We start with a nanobody that sits against a helix and neighbouring loops of a bacterial STAS/SEC14 domain-containing protein, using both its CDR loops and its framework.

Here is the target: MSYQIQVSKDGTYIIGKITGELTRDTAQQLAKEYAEMIESTGIKRILNDVRGVRDQMSTIGAYDYAYKDVKSIGLPRDIRAAILADEGDRSHHFQETVAHNAGYLVKVFHSFDQAILWLFDSKAC

And here is the starting design: EVQLVESGGGLVQAGESLRLSCAASGSTSNILMMGWYRQPPGKQREGVAAITKGDTTLYAESVKGRFAISKANAKNTVYLQMNSLRPEDTAVYYCKVLTPRNSYWGQGTQVTVSS

Here is the predicted structure of the unmutated complex.
Amino acid sequence: MSYQIQVSKDGTYIIGKITGELTRDTAQQLAKEYAEMIESTGIKRILNDVRGVRDQMSTIGAYDYAYKDVKSIGLPRDIRAAILADEGDRSHHFQETVAHNAGYLVKVFHSFDQAILWLFDSKAC
Amino acid sequence: EVQLVESGGGLVQAGESLRLSCAASGSTSNILMMGWYRQPPGKQREGVAAITKGDTTLYAESVKGRFAISKANAKNTVYLQMNSLRPEDTAVYYCKVLTPRNSYWGQGTQVTVSS
């Protein structure tokens, strides 16, 4: 198991903690579980904690993930997703850009507090 | 429904302090988070500080060590103590309350810090 997903203790966002390699296959599995949890809980704020993990997706794999896999899985377009990465880790930057261009609200942070504050800067839950 | 009453803004000089208050009334039994956001002139709104139902505090990096958030649960009131104010803290400050169904925003209070 290369990730764990849970609802935050206060019930206000979903946390995905990634501990293994971040590949297209792992990202696809993670997105399926996010979609299920969003459906069951109604929570659309997502924290992807990727500290300690490098994004190893190829350029083509990241593009296919953002444009094909996410659409196929049915991940809602109105989610707000923060990527929490280590200071100086630039490996997640491409996925942020491609996901944003695919119509998802995604942003990379290096501070937990700022990621959470940004997640809650929305109109509704 | 939740109604928010903000107070405490104003004009101060750099290095001085202000304390913002936001009192929530109405359907307040299920408040999950209370916090402060600000919109500097000509810029996008940004998060400043928040406190959760479980008393976890969150701060923007730019205010850590200078601002302190706290709450009085009996009054459903959140406070933002703003110390060592700088001109770049000038903004309209908005209170925010999150419930399971909705988020609610205050009307905003102006904070202006002159040099």

Every structure and outcome we discuss is a computed prediction, untested by experiment. Residues are numbered sequentially along each chain, not by an antibody scheme.

The binder's Leu58, in CDR2, lies on the target helix at Phe112, Asp113 and Ile116. Its Met33, in CDR1, and Leu98, in CDR3, meet target Phe120, while its framework forms salt bridges to target Asp113 and Asp121. Each change is made in the binder, on the best design so far, which we call the parent sequence.

We first change leucine 58 to valine and asparagine 102 to valine, and predicted affinity decreases. Val58 reaches target Leu117 but loses Phe112, and binder Glu61 loses its hydrogen bond to target Ser111. Position 102 only brushes the target either way, so the shorter side chain at 58 is the likelier cause.

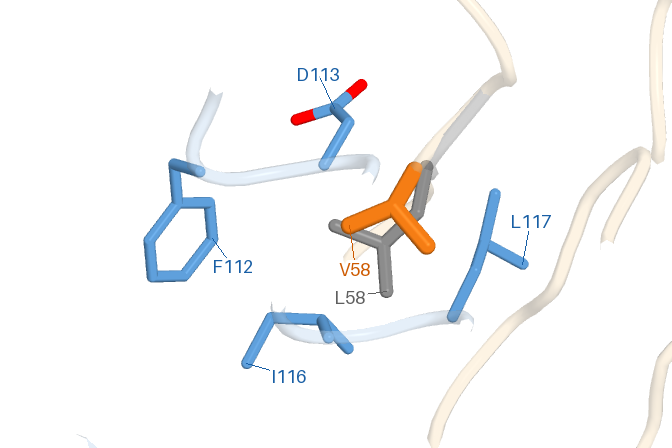
Leucine 58 to valine, with the old side chain gray, the new one orange, and target Phe112, Asp113, Ile116 and Leu117 blue. Dashes in these pictures mark polar contacts in a single prediction; the text follows the consensus of the predictions, so the two can differ.

Methionine 33 to glutamine with leucine 58 to lysine is predicted to weaken binding greatly. No reliable bound arrangement emerges. Both changes put polar groups where the binder met target phenylalanines, which probably spoils the hydrophobic packing.

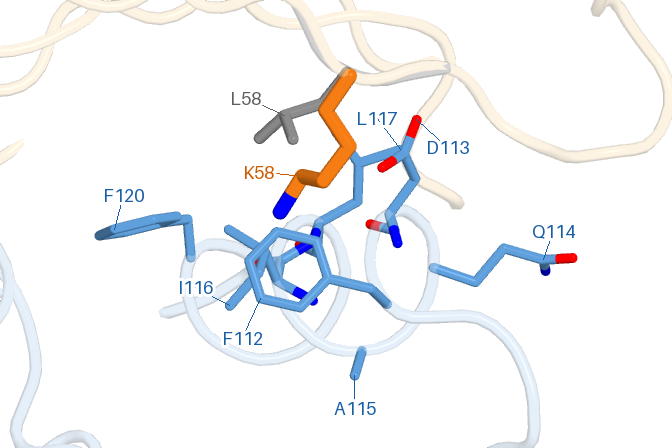
Leucine 58 to lysine, laid onto the parent's pose near target Phe112, Asp113 and Ile116.

With asparagine 102 to glycine and serine 103 to valine, the modelled interaction gets far weaker, and the binder's placement becomes uncertain. Ser103 had a hydrogen bond to the backbone of target Ser122, which a valine side chain cannot make, and glycine may loosen CDR3.

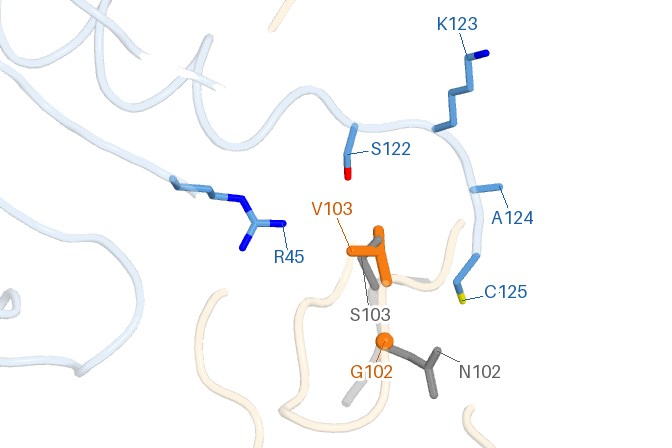
Serine 103 to valine and asparagine 102 to glycine, with target Ser122 and Cys125.

Changing methionine 33 to isoleucine and leucine 58 to tyrosine is expected to enhance affinity. Ile33 keeps target Phe120 and adds Thr12, while Tyr58 keeps leucine's helix contacts and adds Leu117. The branched chain and the broad ring may both fill the surface better. This becomes the parent sequence.

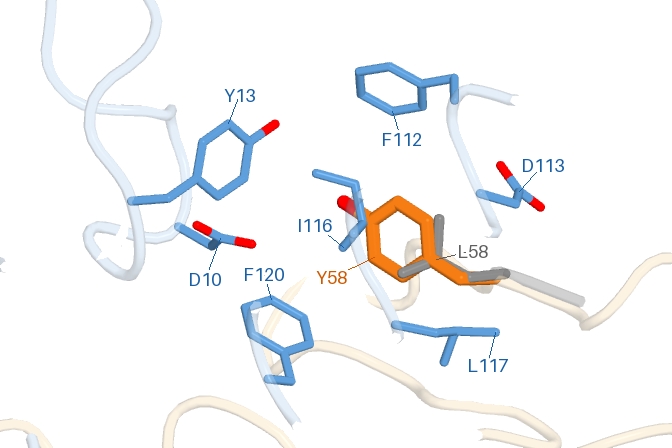
Leucine 58 to tyrosine, beside target Phe112, Asp113, Ile116 and Leu117.

Next come tyrosine 59 to phenylalanine and proline 100 to tyrosine. Predicted affinity decreases sharply, with no dependable pose. Tyr59 bonded to target Asp113 through its backbone, and Pro100 had no steady contact, so the contacts do not explain this. Perhaps proline helps shape CDR3.

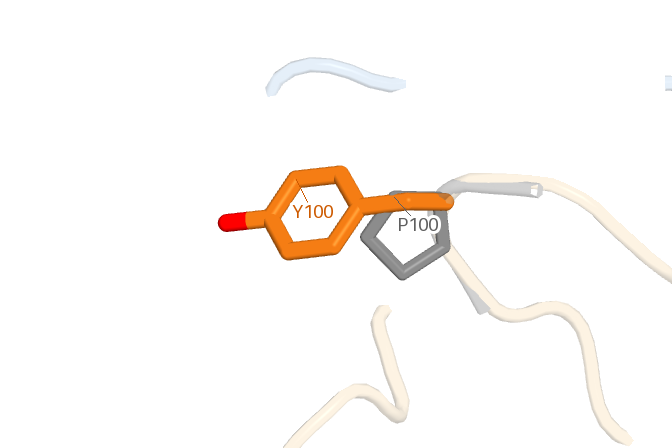
Proline 100 to tyrosine, laid onto the parent's pose, with no target residue near enough to draw.

Isoleucine 33 to arginine with threonine 99 to leucine is expected to reduce affinity greatly. The complex is too uncertain to inspect. Thr99 had no consistent partner, so suspicion falls on the long, charged arginine where isoleucine met target Thr12 and Phe120.

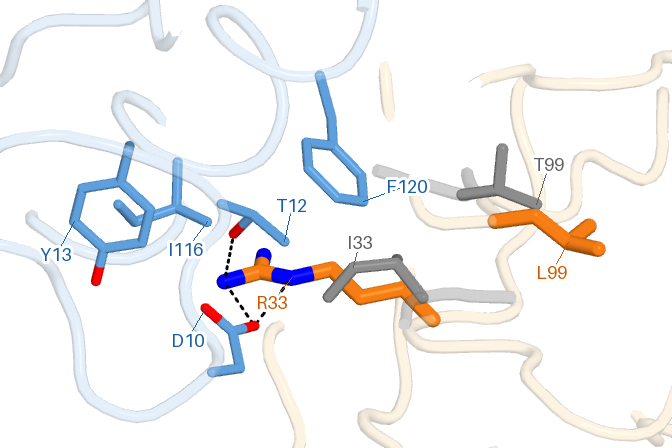
Isoleucine 33 to arginine and threonine 99 to leucine, with target Thr12 and Phe120.

When we change leucine 32 to tyrosine and tyrosine 58 to phenylalanine, the modelled interaction gets weaker. Position 32 still rests on target Thr12, and Phe58 keeps the helix contacts and even adds Phe120. The contacts leave the cause open: it could be the missing hydroxyl at 58 or the bulk at 32.

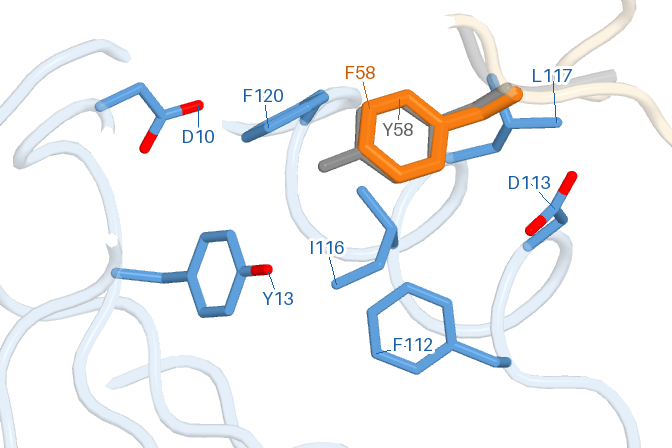
Tyrosine 58 to phenylalanine, among target Phe112, Ile116 and Phe120.

Isoleucine 33 to valine plus tyrosine 58 to asparagine is predicted to weaken binding severely. The binder finds no convincing position. Both side chains shrink, presumably covering less of the target's hydrophobic surface.

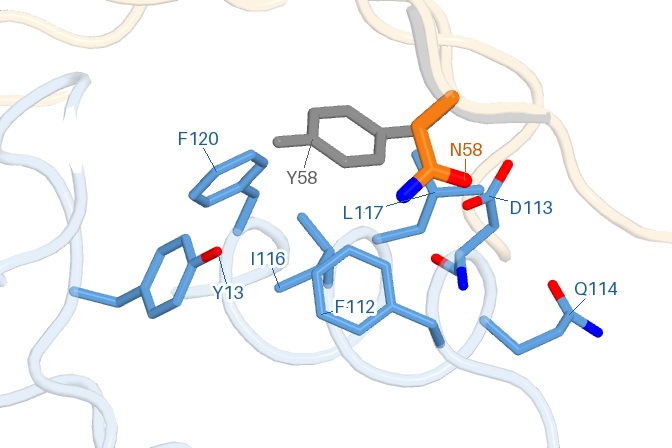
Tyrosine 58 to asparagine, laid onto the parent's pose near target Phe112, Ile116 and Leu117.

For isoleucine 33 to tyrosine with arginine 101 to glycine, predicted affinity decreases steeply, and the pose is again unresolved. Arg101 only grazed target Cys125. A large ring may not fit beside target Phe120, or glycine may make CDR3 too flexible.

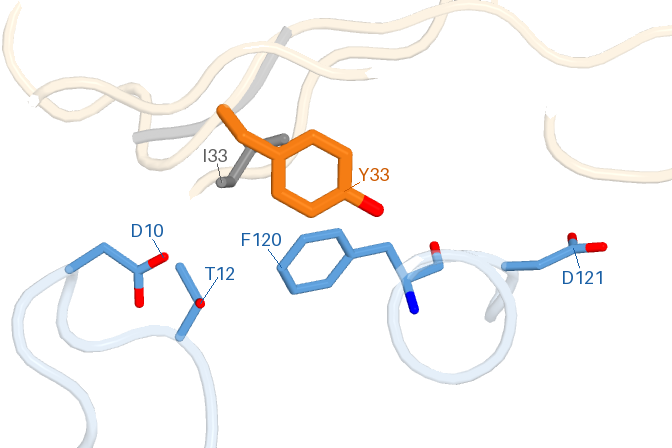
Isoleucine 33 to tyrosine, laid onto the parent's pose near target Thr12 and Phe120.

Now take isoleucine 33 to arginine and tyrosine 58 to lysine: the modelled interaction gets much weaker, leaving no trustworthy complex. Although target Asp10 and Asp113 lie nearby, positive charge seems a poor substitute for packing at these positions.

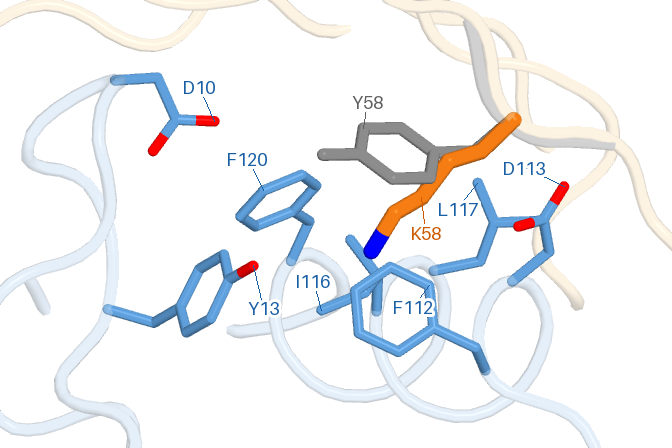
Tyrosine 58 to lysine, laid onto the parent's pose near target Asp10, Phe112 and Asp113.

Threonine 56 to arginine with serine 103 to glutamate is predicted to strengthen binding. Position 56, previously without a steady partner, now skims target Phe112, and Glu103 lightly meets target Arg45, Phe120 and Ser122. Binder positions 96 and 103 both lose hydrogen bonds to the Ser122 backbone, so the contacts hardly explain the gain, though attraction between glutamate and the target's arginine may contribute. We carry both changes forward.

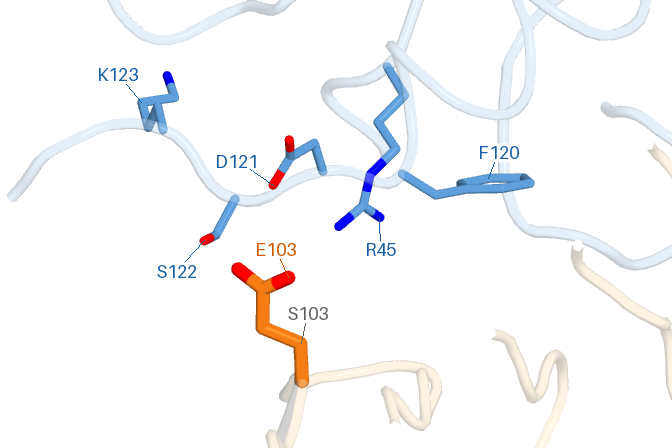
Serine 103 to glutamate, near target Arg45, Phe120 and Ser122.

With tyrosine 58 to histidine and tyrosine 59 to glycine, predicted affinity decreases. Yet His58 retains the helix contacts and adds a hydrogen bond to target Asp113, and Gly59 keeps its backbone bond. The smaller, more polar ring or a looser backbone may outweigh the added bond.

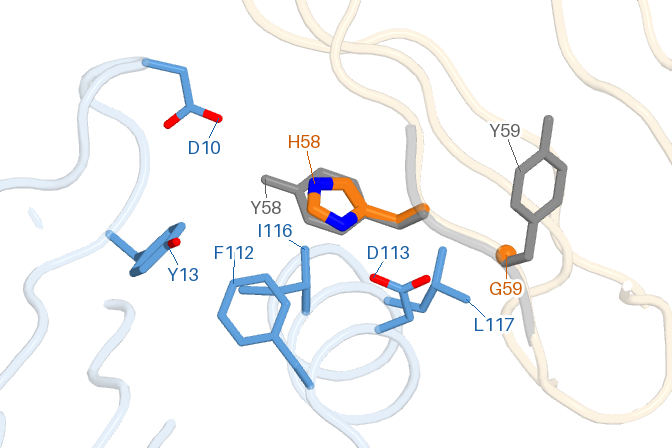
Tyrosine 58 to histidine and tyrosine 59 to glycine, beside target Phe112, Asp113 and Leu117.

We then change lysine 96 to methionine and leucine 98 to glutamate, and the modelled interaction gets stronger. Lys96 bonded to the backbone of target Phe120 but held a positive charge near target Arg45. Met96 instead lies against Phe120, and Glu98 trades leucine's packing for a salt bridge to that arginine. Binder Ala50, Thr52 and Tyr58 also close onto Phe120. Replacing repulsion with attraction is a plausible reason, though the two changes cannot be separated. This is our new parent sequence.

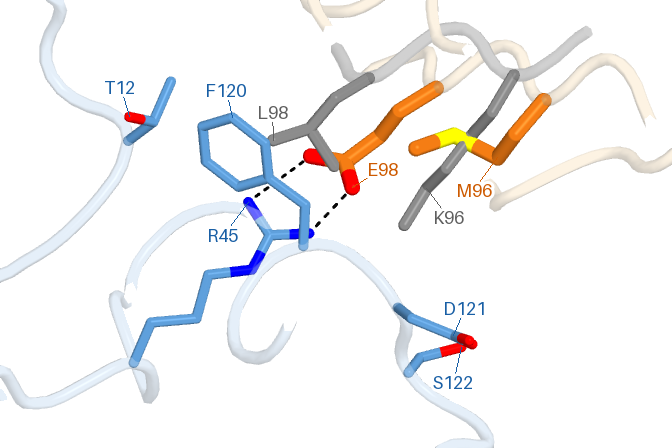
Leucine 98 to glutamate and lysine 96 to methionine, with target Arg45 and Phe120.

Tyrosine 59 to leucine with threonine 99 to leucine is expected to reduce affinity. The backbone bond from 59 survives, and 99 still has no steady contact. The cost may be indirect, since binder Thr52 and Lys64 lose their packing against target Phe120 and Asp113, respectively.

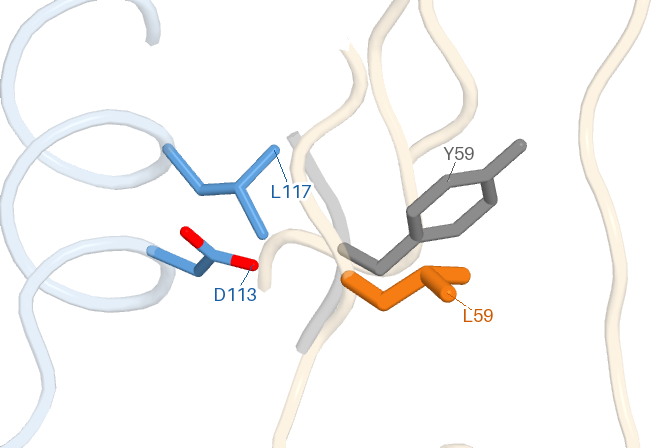
Tyrosine 59 to leucine, near target Asp113 and Leu117.

After isoleucine 33 to leucine and tyrosine 58 to phenylalanine, predicted affinity decreases. In this parent sequence, Tyr58 makes a hydrogen bond to target Asp10, which phenylalanine cannot supply. Leu33 also loses target Thr12, and binder positions 50, 52 and 58 let go of Phe120. Either change could be responsible.

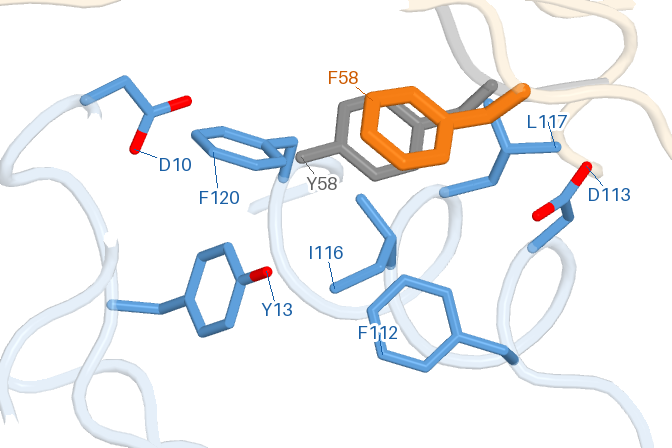
Tyrosine 58 to phenylalanine, with target Asp10, Phe112 and Phe120.

Pairing isoleucine 33 to valine with tyrosine 58 to valine makes the modelled interaction far weaker. Val33 no longer reaches target Thr12, and Val58 gives up target Asp10, Phe112 and Phe120. Hydrophobic character without enough reach appears insufficient.

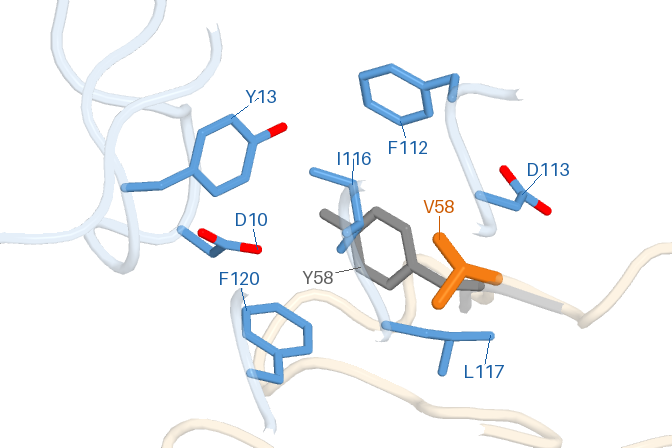
Tyrosine 58 to valine, among target Asp10, Phe112, Ile116 and Phe120.

Isoleucine 33 to leucine with threonine 52 to valine is predicted to weaken binding. Leu33 again loses target Thr12. Thr52 lay against target Asp10 and Phe120, whereas valine merely grazes Asp10. Sizes scarcely change here, which suggests that branching or polarity matters too.

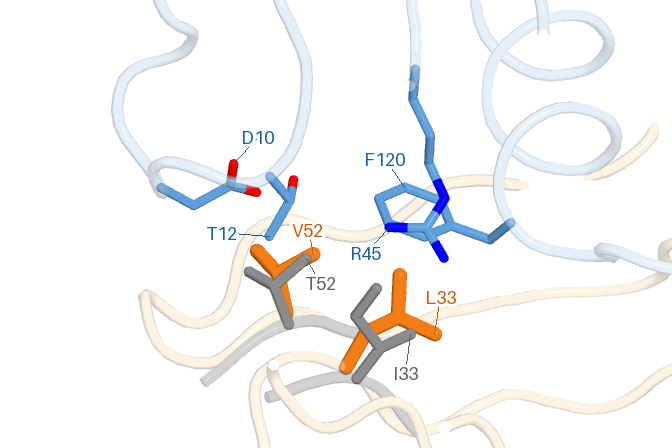
Isoleucine 33 to leucine and threonine 52 to valine, near target Asp10, Thr12 and Phe120.

With arginine 56 to tryptophan and tyrosine 58 to serine, predicted affinity decreases greatly, and no clear binding mode remains. Arg56 made only glancing contacts, while Tyr58 spanned the target helix and bonded to Asp10, so losing that tyrosine is the likelier cause.

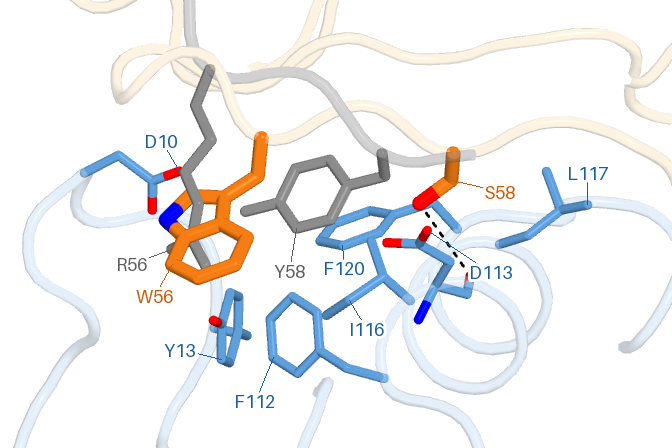
Tyrosine 58 to serine and arginine 56 to tryptophan, with target Asp10, Tyr13 and Phe112.

The best design overall therefore carries Ile33, Arg56, Tyr58, Met96, Glu98 and Glu103. Its interface is confidently modelled, and its predicted affinity is far greater than at the start.

Here is its sequence: EVQLVESGGGLVQAGESLRLSCAASGSTSNILIMGWYRQPPGKQREGVAAITKGDRTYYAESVKGRFAISKANAKNTVYLQMNSLRPEDTAVYYCMVETPRNEYWGQGTQVTVSS

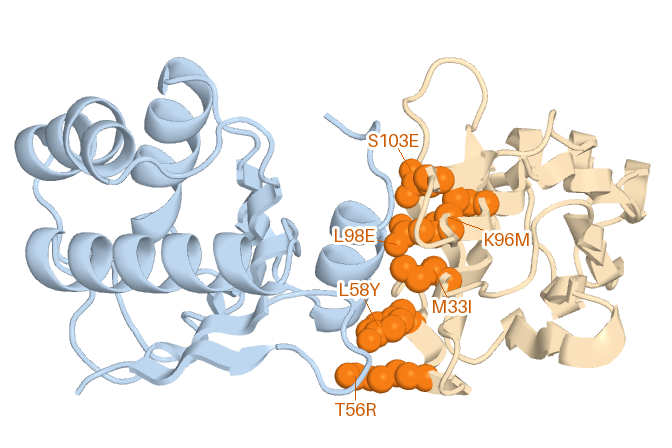
The whole final complex, with the target pale blue, the binder pale orange, and side chains that differ from the start as orange spheres.

So what does this target want? Remembering that the changes came in pairs, the predictions favor close packing over its helix from Phe112 to Phe120. On the binder, that means tyrosine at 58, with a ring for the helix and a hydroxyl for target Asp10, isoleucine at 33 to span target Thr12 and Phe120, and Ala50, Thr52 and an uncharged Met96 around Phe120.

They also favor negative charge facing target Arg45, which forms salt bridges with binder Glu98 and Glu103 in the final model. Around these, they favor keeping the binder's Tyr59 and its framework contacts through Tyr37, Arg45, Glu61 and Lys64. They disfavor charged or smaller side chains at 33 and 58, a bulky ring at 33, and probably positive charge near target Arg45. Even the designs with near matches, leucine at 33 or phenylalanine at 58, are expected to bind less well.